# Mutating a minibinder against an ArsR family regulator

The target is an ArsR family transcriptional regulator from a Gemmatimonadales bacterium.

Target sequence: MPPRDTLPGSDPGCAVCPPSTPDAGRPLSDEEAAIVARALAHPVRVEMIRRVGEASACYCGDLCQVLDLAQSTVSQHLKVLKEAGLVRGTRQGTAVCYCVEEARLQAFRRWAAGLMLEVDGRPAIPEPGEGTSPRHSPVEVRA

Starting binder: YTINYDGLTKAQKKALADFAISYAAAANNDDDDDLDDLDDLDDLDDDDMRDLIQEAVRIIREIDDILDGS

Predicted complex (target, then binder):
């Protein structure tokens, strides 16, 4: 049987990555975001997340093969990602199937987007000299 | 986009600067003396801190594109 032109994986990957963490998408505190950022602060870990997300789920061995890295190296990176909550390990047979925690990634993206809200967060019409004028404004349509 | 430097908390600045330093170190995977005389975040002036924050946000946006562009 000729192989398809898909990725060079020799075995079928993990079956399906179940969504499991109900509040992973809640807003991150700065402390939580620092943990996530530190886990993303390695190009190999970024590529691992990309590969796992693209495949929906991966075994550690699949990543070793695709990335041409030792199992101990891949396991260390997966542990860092798992401790930051960016990946989940799900037992599937005798191996652990790793999945991306997409909601937590999106929460980090929102946290990062908040760092750039100055342009869009411009107040409506700030009052000049607000400390000196009597601005007991009687009627203002809040738009 | 514009980075909201004035609105960043101290913790946010520290997280971003640490991220940029860690990402650069990991990309080199080199234990040279580039960083051995630096106390990192403790002694950075405002210009160095802004540079790191800018670099961190740039890298974060690149990561976002990598992860979303599949």
């Amino acid at each position: 049987m000729p192989p398809r032109d898909t990725l060079p994986g020799s075995d079928p990957g993990c079956a399906v990555c179940p969504p499991s963490t109900p509040d992973a998408g809640r807003p991150l505190s700065d402390e939580e975001a620092a943990i996530v950022a530190r886990a993303l602060a390695h190009p190999v870990r970024v590529e691992m997340i990309r590969r796992v997300g693209e495949a929906s789920a991966c075994y550690c061995g699949d990543l070793c093969q695709v990335l041409d890295l030792a199992q101990s190296t891949v396991s260390q990176h997966l542990k860092v990602l798992k401790e930051a909550g960016l990946v989940r390990g799900t037992r599937q047979g005798t191996a652990v199937c790793y999945c991306v925690e997409e909601a937590r990634l999106q929460a980090f993206r929102r946290w990062a987007a908040g760092l750039m809200l100055e342009v869009d967060g411009r107040p409506a019409i700030p009052e000049p000299g607000e400390g000196t004028s009597p601005r007991h404004s009687p009627v203002e349509v809040r738009a | 986009y514009t980075i909201n430097y004035d609105g960043l908390t101290k913790a946010q600045k520290k997280a971003l600067a640490d991220f940029a330093i860690s990402y650069a170190a990991a990309a080199n995977n080199d234990d040279d003396d580039d960083l051995d005389d630096l106390d990192d975040l403790d002694d950075l002036d405002d210009d160095d801190m802004r540079d790191l924050i800018q670099e961190a946000v740039r890298i974060i946006r690149e990561i976002d594109d990598i992860l979303d562009g599949s």

All structures and outcomes here are computed predictions of the binding interface, not measurements.

## Candidate 1: Phe19Trp + Arg61Lys + Leu67Tyr

Binder Phe19 rests on target Ala37, Leu40 and Ala41, Arg61 grazes target Met116, and Leu67 packs against target Ile49, Arg50 and Leu105. The candidate ranks far below the starting design, which remains the baseline. Trp19 reaches target Phe108, but the binder shifts and Tyr67 loses target Ile49 and Arg50. The larger rings may fit poorly.

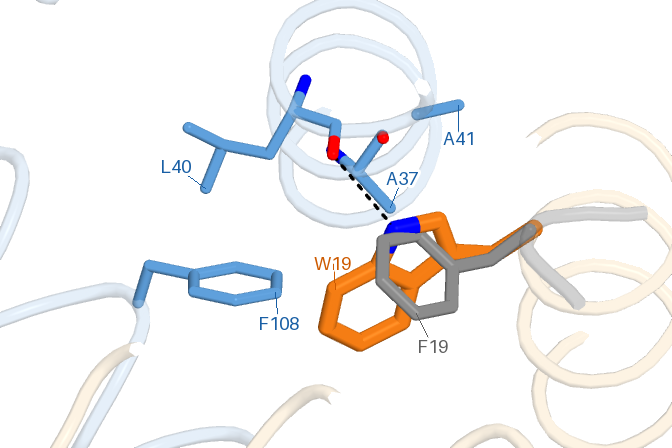
Phe19Trp near target Ala37, Leu40, Ala41 and Phe108, with the old side chain gray, the new one orange and target residues blue. Here and below, any dashes link polar atoms that lie close in one sampled model; a bond that most other predictions lack is treated as absent in the text.

## Candidate 2: Asn4Asp + Thr9Ser + Tyr23Trp

Binder Asn4 pairs with the backbone of target Leu115, Thr9 hydrogen-bonds to target Asp30, and Tyr23 covers target Ala41, His42 and Pro43. The set is predicted to be neutral and is not kept. Ser9 preserves its bond and Trp23 adds target Val46, while Asp4 trades its backbone pairing for contact with target Leu117. Gains and losses may cancel.

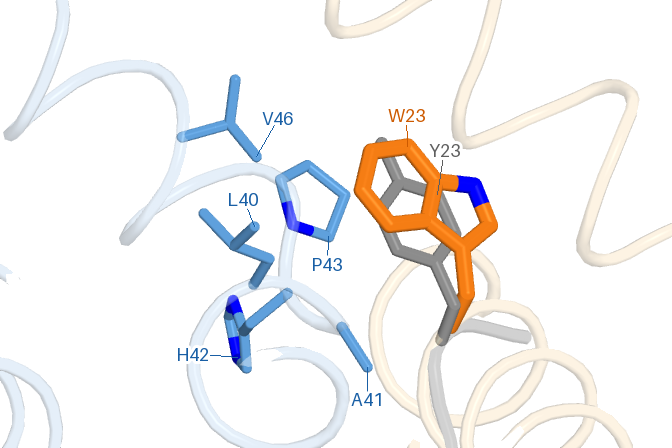
Tyr23Trp beside target Ala41, His42, Pro43 and Val46.

## Candidate 3: Tyr1Val + Ile3Tyr + Gln12Phe

Binder Tyr1 leans on target Met116, with Ile3 brushing nearby. Gln12 hydrogen-bonds to target Asp30 and contacts Trp111 and Leu115. The calculation strongly disfavors this candidate and finds no reliable binding arrangement. Phenylalanine cannot supply glutamine's hydrogen bond, which is one possible cause.

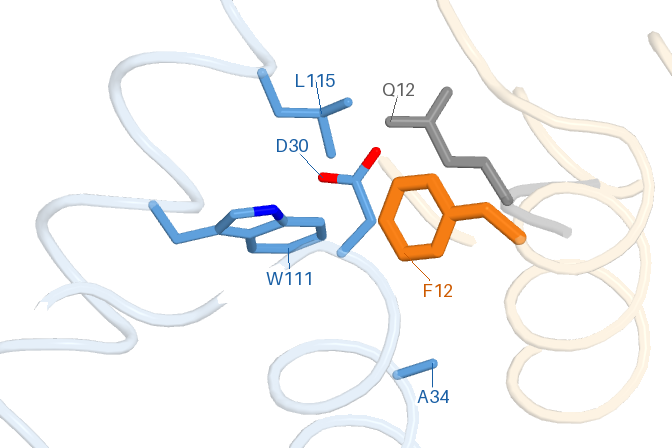
Gln12Phe among target Asp30, Ala34, Trp111 and Leu115.

## Candidate 4: Ala26Gln + Ala27Tyr + Asp68Gln

Binder Ala26 touches target His42, Ala27 skims target Pro43, and Asp68 forms a salt bridge with target Arg109. This candidate is predicted to bind worse. Gln26 hydrogen-bonds to His42, but Tyr27 adds little, and the loss of the salt bridge at uncharged Gln68 may outweigh the gain.

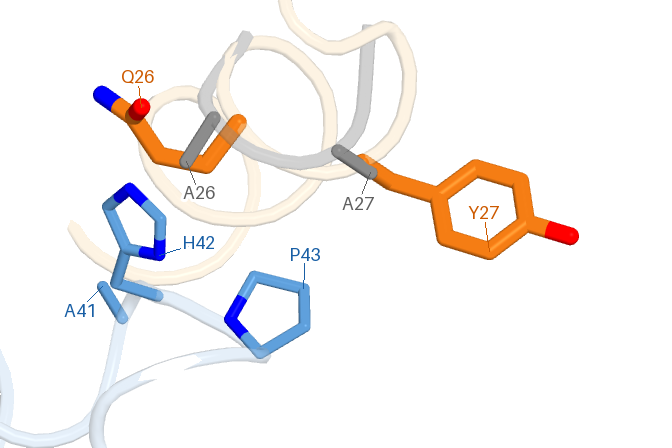
Ala26Gln and Ala27Tyr near target Ala41, His42 and Pro43.

## Candidate 5: Tyr23Trp + Ile60Met + Arg61Lys

Binder Tyr23 lies over target residues 41 to 43, Ile60 meets target Phe108, and Arg61 is peripheral. The ranking hardly moves, so the baseline stands. Trp23 again reaches target Val46 and Met60 keeps Phe108, suggesting that both are tolerated.

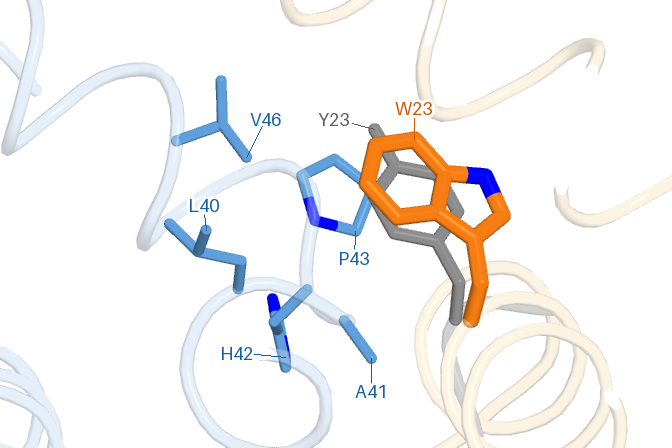
Tyr23Trp against target Leu40, Ala41, His42, Pro43 and Val46.

## Candidate 6: Ile3Phe + Asn4Thr + Ala26Ser

Binder Ile3 makes only glancing contact, Asn4 pairs with target Leu115, and Ala26 sits against target His42. The mutations are predicted to be strongly deleterious. Ser26 hydrogen-bonds to the backbone of target Ala41, but Phe3 finds no stable partner, Thr4 loses the pairing, and binder Gln12 leaves target Trp111. The binder's N-terminal region may be less well anchored.

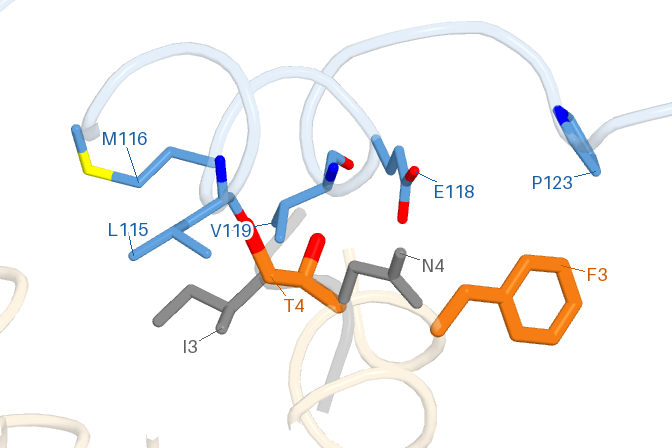
Asn4Thr and Ile3Phe near target Leu115, Met116, Glu118 and Val119.

## Candidate 7: Thr2Glu + Phe19Tyr + Ser22Asp

Binder Thr2 touches target Val119, Phe19 covers target Ala37, Leu40 and Ala41, and Ser22 just reaches Ala41. The candidate ranks lower. The binder moves, Glu2 pairs with the backbone of target Leu117, and Asp22 forms a salt bridge with target Arg38. These gains do not explain the decline, though Tyr19's hydroxyl may suit its nonpolar surroundings poorly.

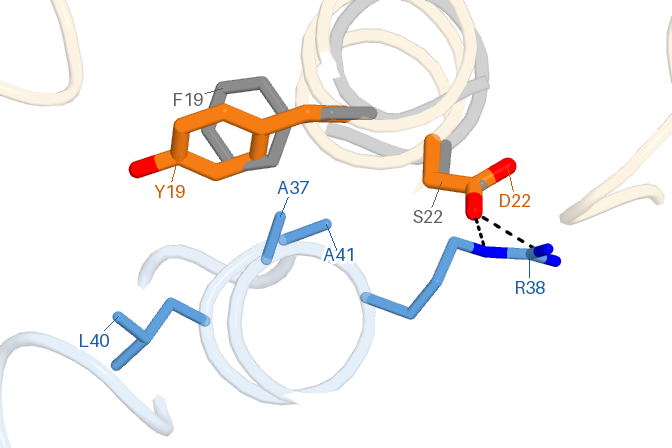
Phe19Tyr and Ser22Asp beside target Ala37, Arg38, Leu40 and Ala41.

## Candidate 8: Leu16Pro + Phe19Lys + Tyr23Phe

In the binder's first helix, Leu16 contacts target Trp111 and Leu115, while Phe19 and Tyr23 flank target Ala41. Predicted binding is much worse, and the binder cannot be placed with confidence. Proline tends to break helices and lysine brings charge to a nonpolar patch, so either could be responsible.

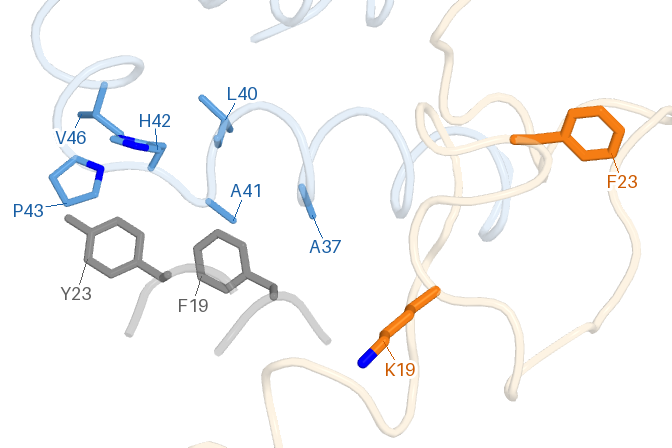
Tyr23Phe and Phe19Lys, overlaid on the baseline pose, near target Ala37, Leu40, Ala41 and Pro43.

## Candidate 9: Ile3Trp + Tyr5Leu + Tyr23Gly

Binder Ile3 brushes target Leu115 and Met116, Tyr5 has no lasting target contact, and Tyr23 covers target residues 41 to 43. This combination ranks far lower and yields no trustworthy complex. Glycine removes the ring's packing and may also loosen the helix.

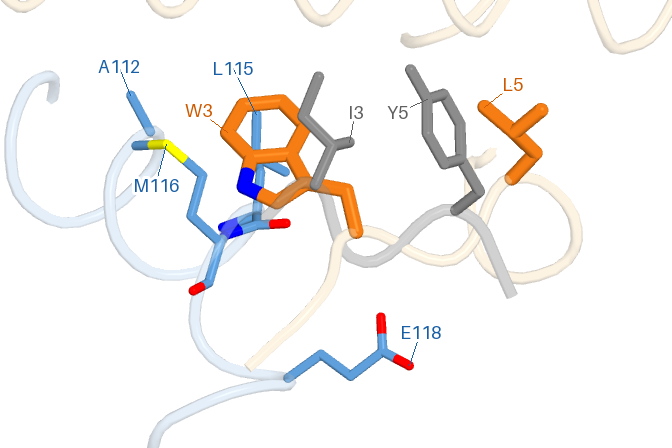
Ile3Trp and Tyr5Leu, overlaid on the baseline pose, near target Ala112, Leu115, Met116 and Glu118.

## Candidate 10: Tyr1Pro + Asn4Asp + Tyr23Trp

Binder Tyr1 rests on target Met116, Asn4 pairs with target Leu115, and Tyr23 spans target Ala41 to Pro43. The calculation favors this candidate, and all three mutations enter the baseline. Pro1 makes no steady contact, Asp4 retains the backbone pairing, and Trp23 adds target Val46. Elsewhere, binder Asp18 forms a salt bridge with target Arg38.

Asp4 and Trp23 were also in the neutral candidate 2, so their value seems to depend on context, here Pro1 and the original Thr9.

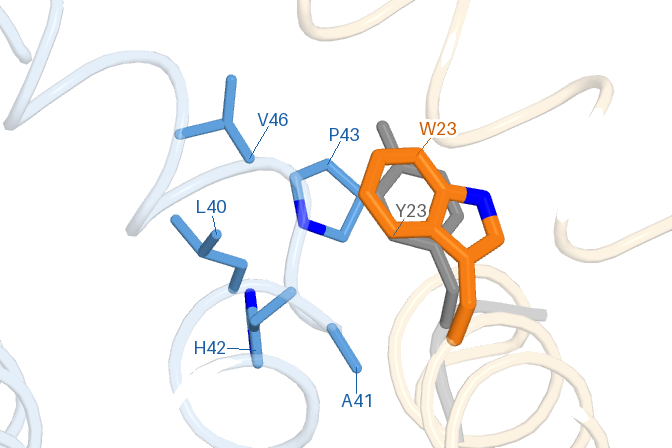
Tyr23Trp with target Ala41, His42, Pro43 and Val46.

## Candidate 11: Asp4Glu + Ile60Ala + Ile66Phe

Binder Asp4 pairs with target Leu115, Ile60 touches target Ala112, and Ile66 contacts target Val46 and Arg50. The result is predicted to bind far worse. Phe66 adds target Glu47, but the binder shifts and both Glu4 and Ala60 lose contact. Alanine is probably too short to pack at position 60.

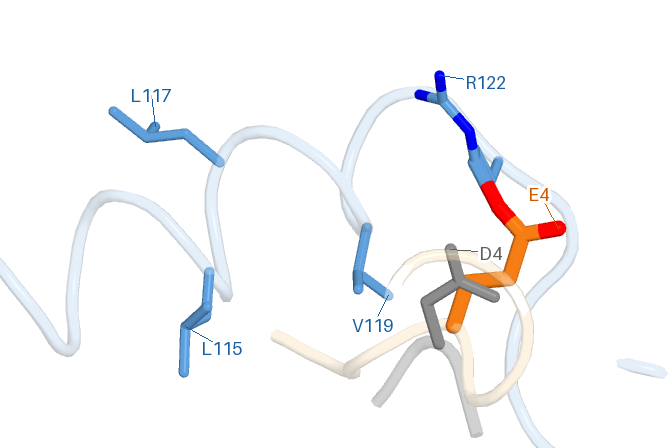
Asp4Glu near target Leu115, Leu117, Val119 and Arg122.

## Candidate 12: Thr2Val + Asp4Gln + Phe19Ser

Binder Thr2 skims the target loop around Leu117, Asp4 pairs with target Leu115, and Phe19 covers target Ala37, Leu40 and Ala41. The changes are heavily disfavored by the calculation. In a displaced pose, Val2 and Gln4 form backbone bonds with target Asp120 and Glu118, respectively. Ser19 hardly reaches its patch, and these bonds probably cannot replace the lost nonpolar packing.

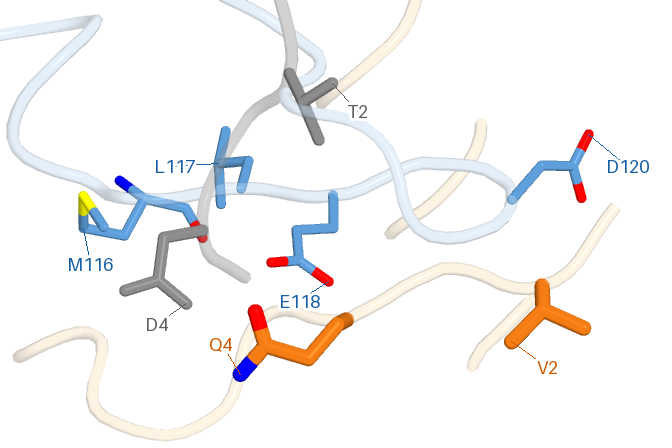
Thr2Val and Asp4Gln near target Met116, Leu117, Glu118 and Asp120, with the old binder overlaid on the new pose.

## Candidate 13: Asp18Met + Phe19Met + Ser22Lys

Binder Asp18 and Ser22 engage target Arg38 through a salt bridge and a hydrogen bond, while Phe19 occupies the neighboring nonpolar patch. This candidate is predicted to bind better and becomes the baseline.

Met18 packs along Arg38, Met19 keeps phenylalanine's partners, and Lys22 makes little contact. Binder Trp23 gains a backbone bond to target Ala41, and binder Ile63 and Leu67 gain target Leu40 and Val46, respectively. Flexible methionine may let the helices settle closer, though no mutation is tested alone.

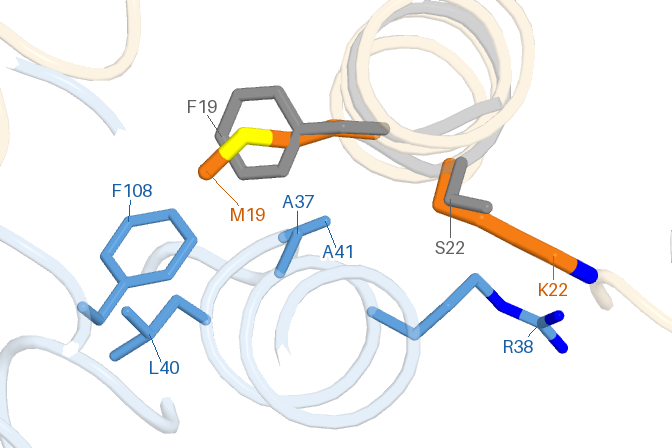
Phe19Met and Ser22Lys beside target Ala37, Arg38, Leu40 and Ala41.

## Candidate 14: Leu8Val + Gln12Arg + Lys22Arg

Binder Leu8 touches target Leu115, Gln12 hydrogen-bonds to target Asp30, and Lys22 grazes target Arg38 and Ala41. The candidate falls well below the baseline. Val8 keeps its contact and Arg12 forms salt bridges with target Asp30 and Glu118. However, Arg22 presses against the like-charged Arg38, and binder Thr2 and Asp4 lose target Leu117. Repulsion and a disturbed loop may both contribute.

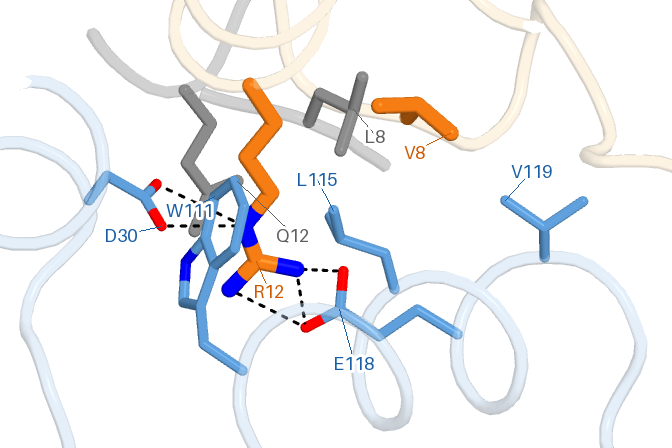
Gln12Arg and Leu8Val among target Asp30, Trp111, Leu115 and Glu118.

## Candidate 15: Pro1Tyr + Lys22Ser + Trp23Tyr

These mutations restore starting residues. Binder Pro1 and Lys22 touch the target lightly, whereas Trp23 covers target Ala41, His42, Pro43 and Val46. The reversion is predicted to be deleterious. Tyr1 regains target Met116, but binder positions 23, 66 and 67 all lose Val46, suggesting that packing around it matters.

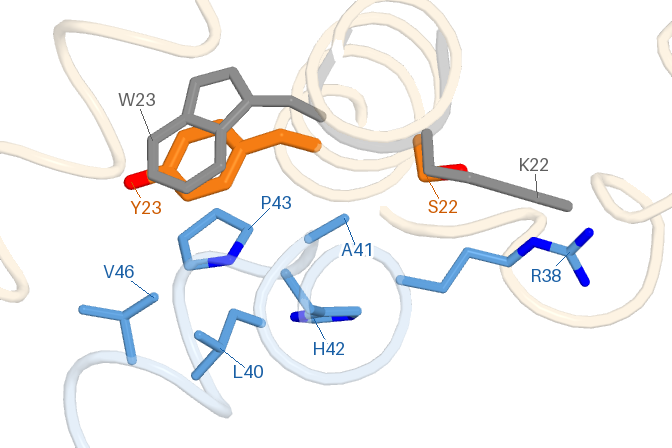
Trp23Tyr and Lys22Ser near target Arg38, Ala41, His42, Pro43 and Val46.

## Candidate 16: Ala15Thr + Ile60Phe + Asp64Glu

Binder Ala15 meets target Ala34, Ile60 contacts target Phe108 and Ala112, and Asp64 forms a salt bridge with target Arg109. The candidate ranks higher, and all three mutations are kept. Thr15 adds target Trp111, Phe60 adds target Met116, and Glu64 preserves the bridge. Although binder Leu16 and Val57 lose those same nonpolar partners, the enlarged side chains may fill the interface better.

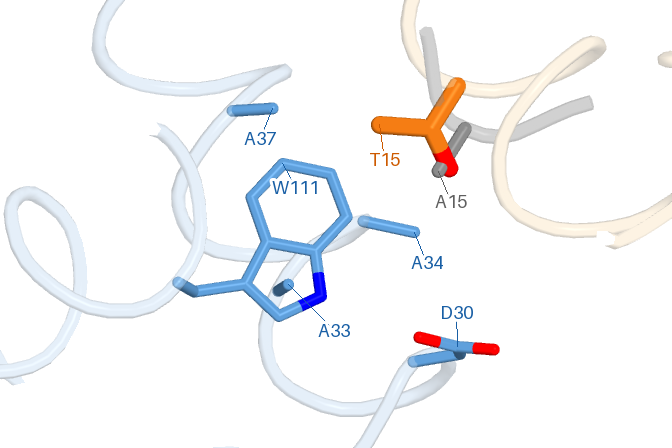
Ala15Thr among target Asp30, Ala33, Ala34, Ala37 and Trp111.

## The resulting design

Candidate 16 is the best overall, with a confidently predicted interface and a rank far above the start. It carries Tyr1Pro + Asn4Asp + Ala15Thr + Asp18Met + Phe19Met + Ser22Lys + Tyr23Trp + Ile60Phe + Asp64Glu.

Final binder: PTIDYDGLTKAQKKTLAMMAIKWAAAANNDDDDDLDDLDDLDDLDDDDMRDLIQEAVRIFREIEDILDGS

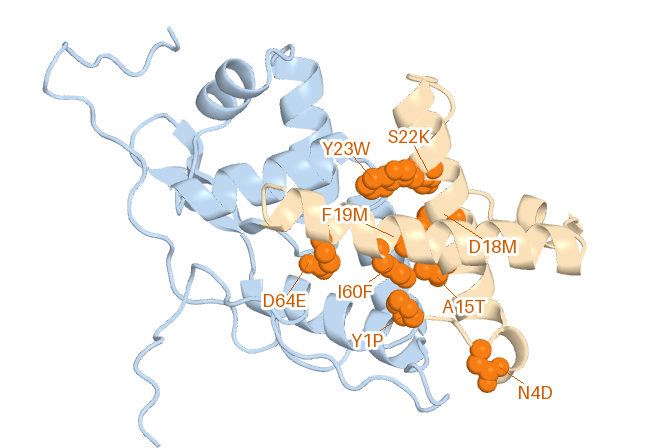
The final complex, with the target pale blue, the binder pale orange and side chains that differ from the start as orange spheres.

## What this target wants from a binder

The predictions favor well-fitted nonpolar packing from two binder helices, although grouped mutations leave individual preferences tentative. In the first helix, they favor Thr15 against target Ala34 and Trp111, Leu16 on target Leu115, methionines at 18 and 19 around target Ala37, Arg38 and Ala41, and Trp23 extending to target Val46. In the third, they favor a large hydrophobic residue at 60 against target Phe108, Ala112 and Met116, with aliphatic residues at 63, 66 and 67 around Val46.

The favored designs also keep Thr9 and Gln12 hydrogen-bonded to target Asp30, an acid at 64 facing target Arg109, and the binder's N-terminal loop against target residues 115 to 117.

The calculation disfavors candidates that put polar residues or tryptophan at 19, shrink 23 or 60, replace Gln12, place arginine at 22, or introduce proline or glycine into the first helix. An added salt bridge or hydrogen bond often fails to improve predicted binding when packing or anchoring is lost elsewhere.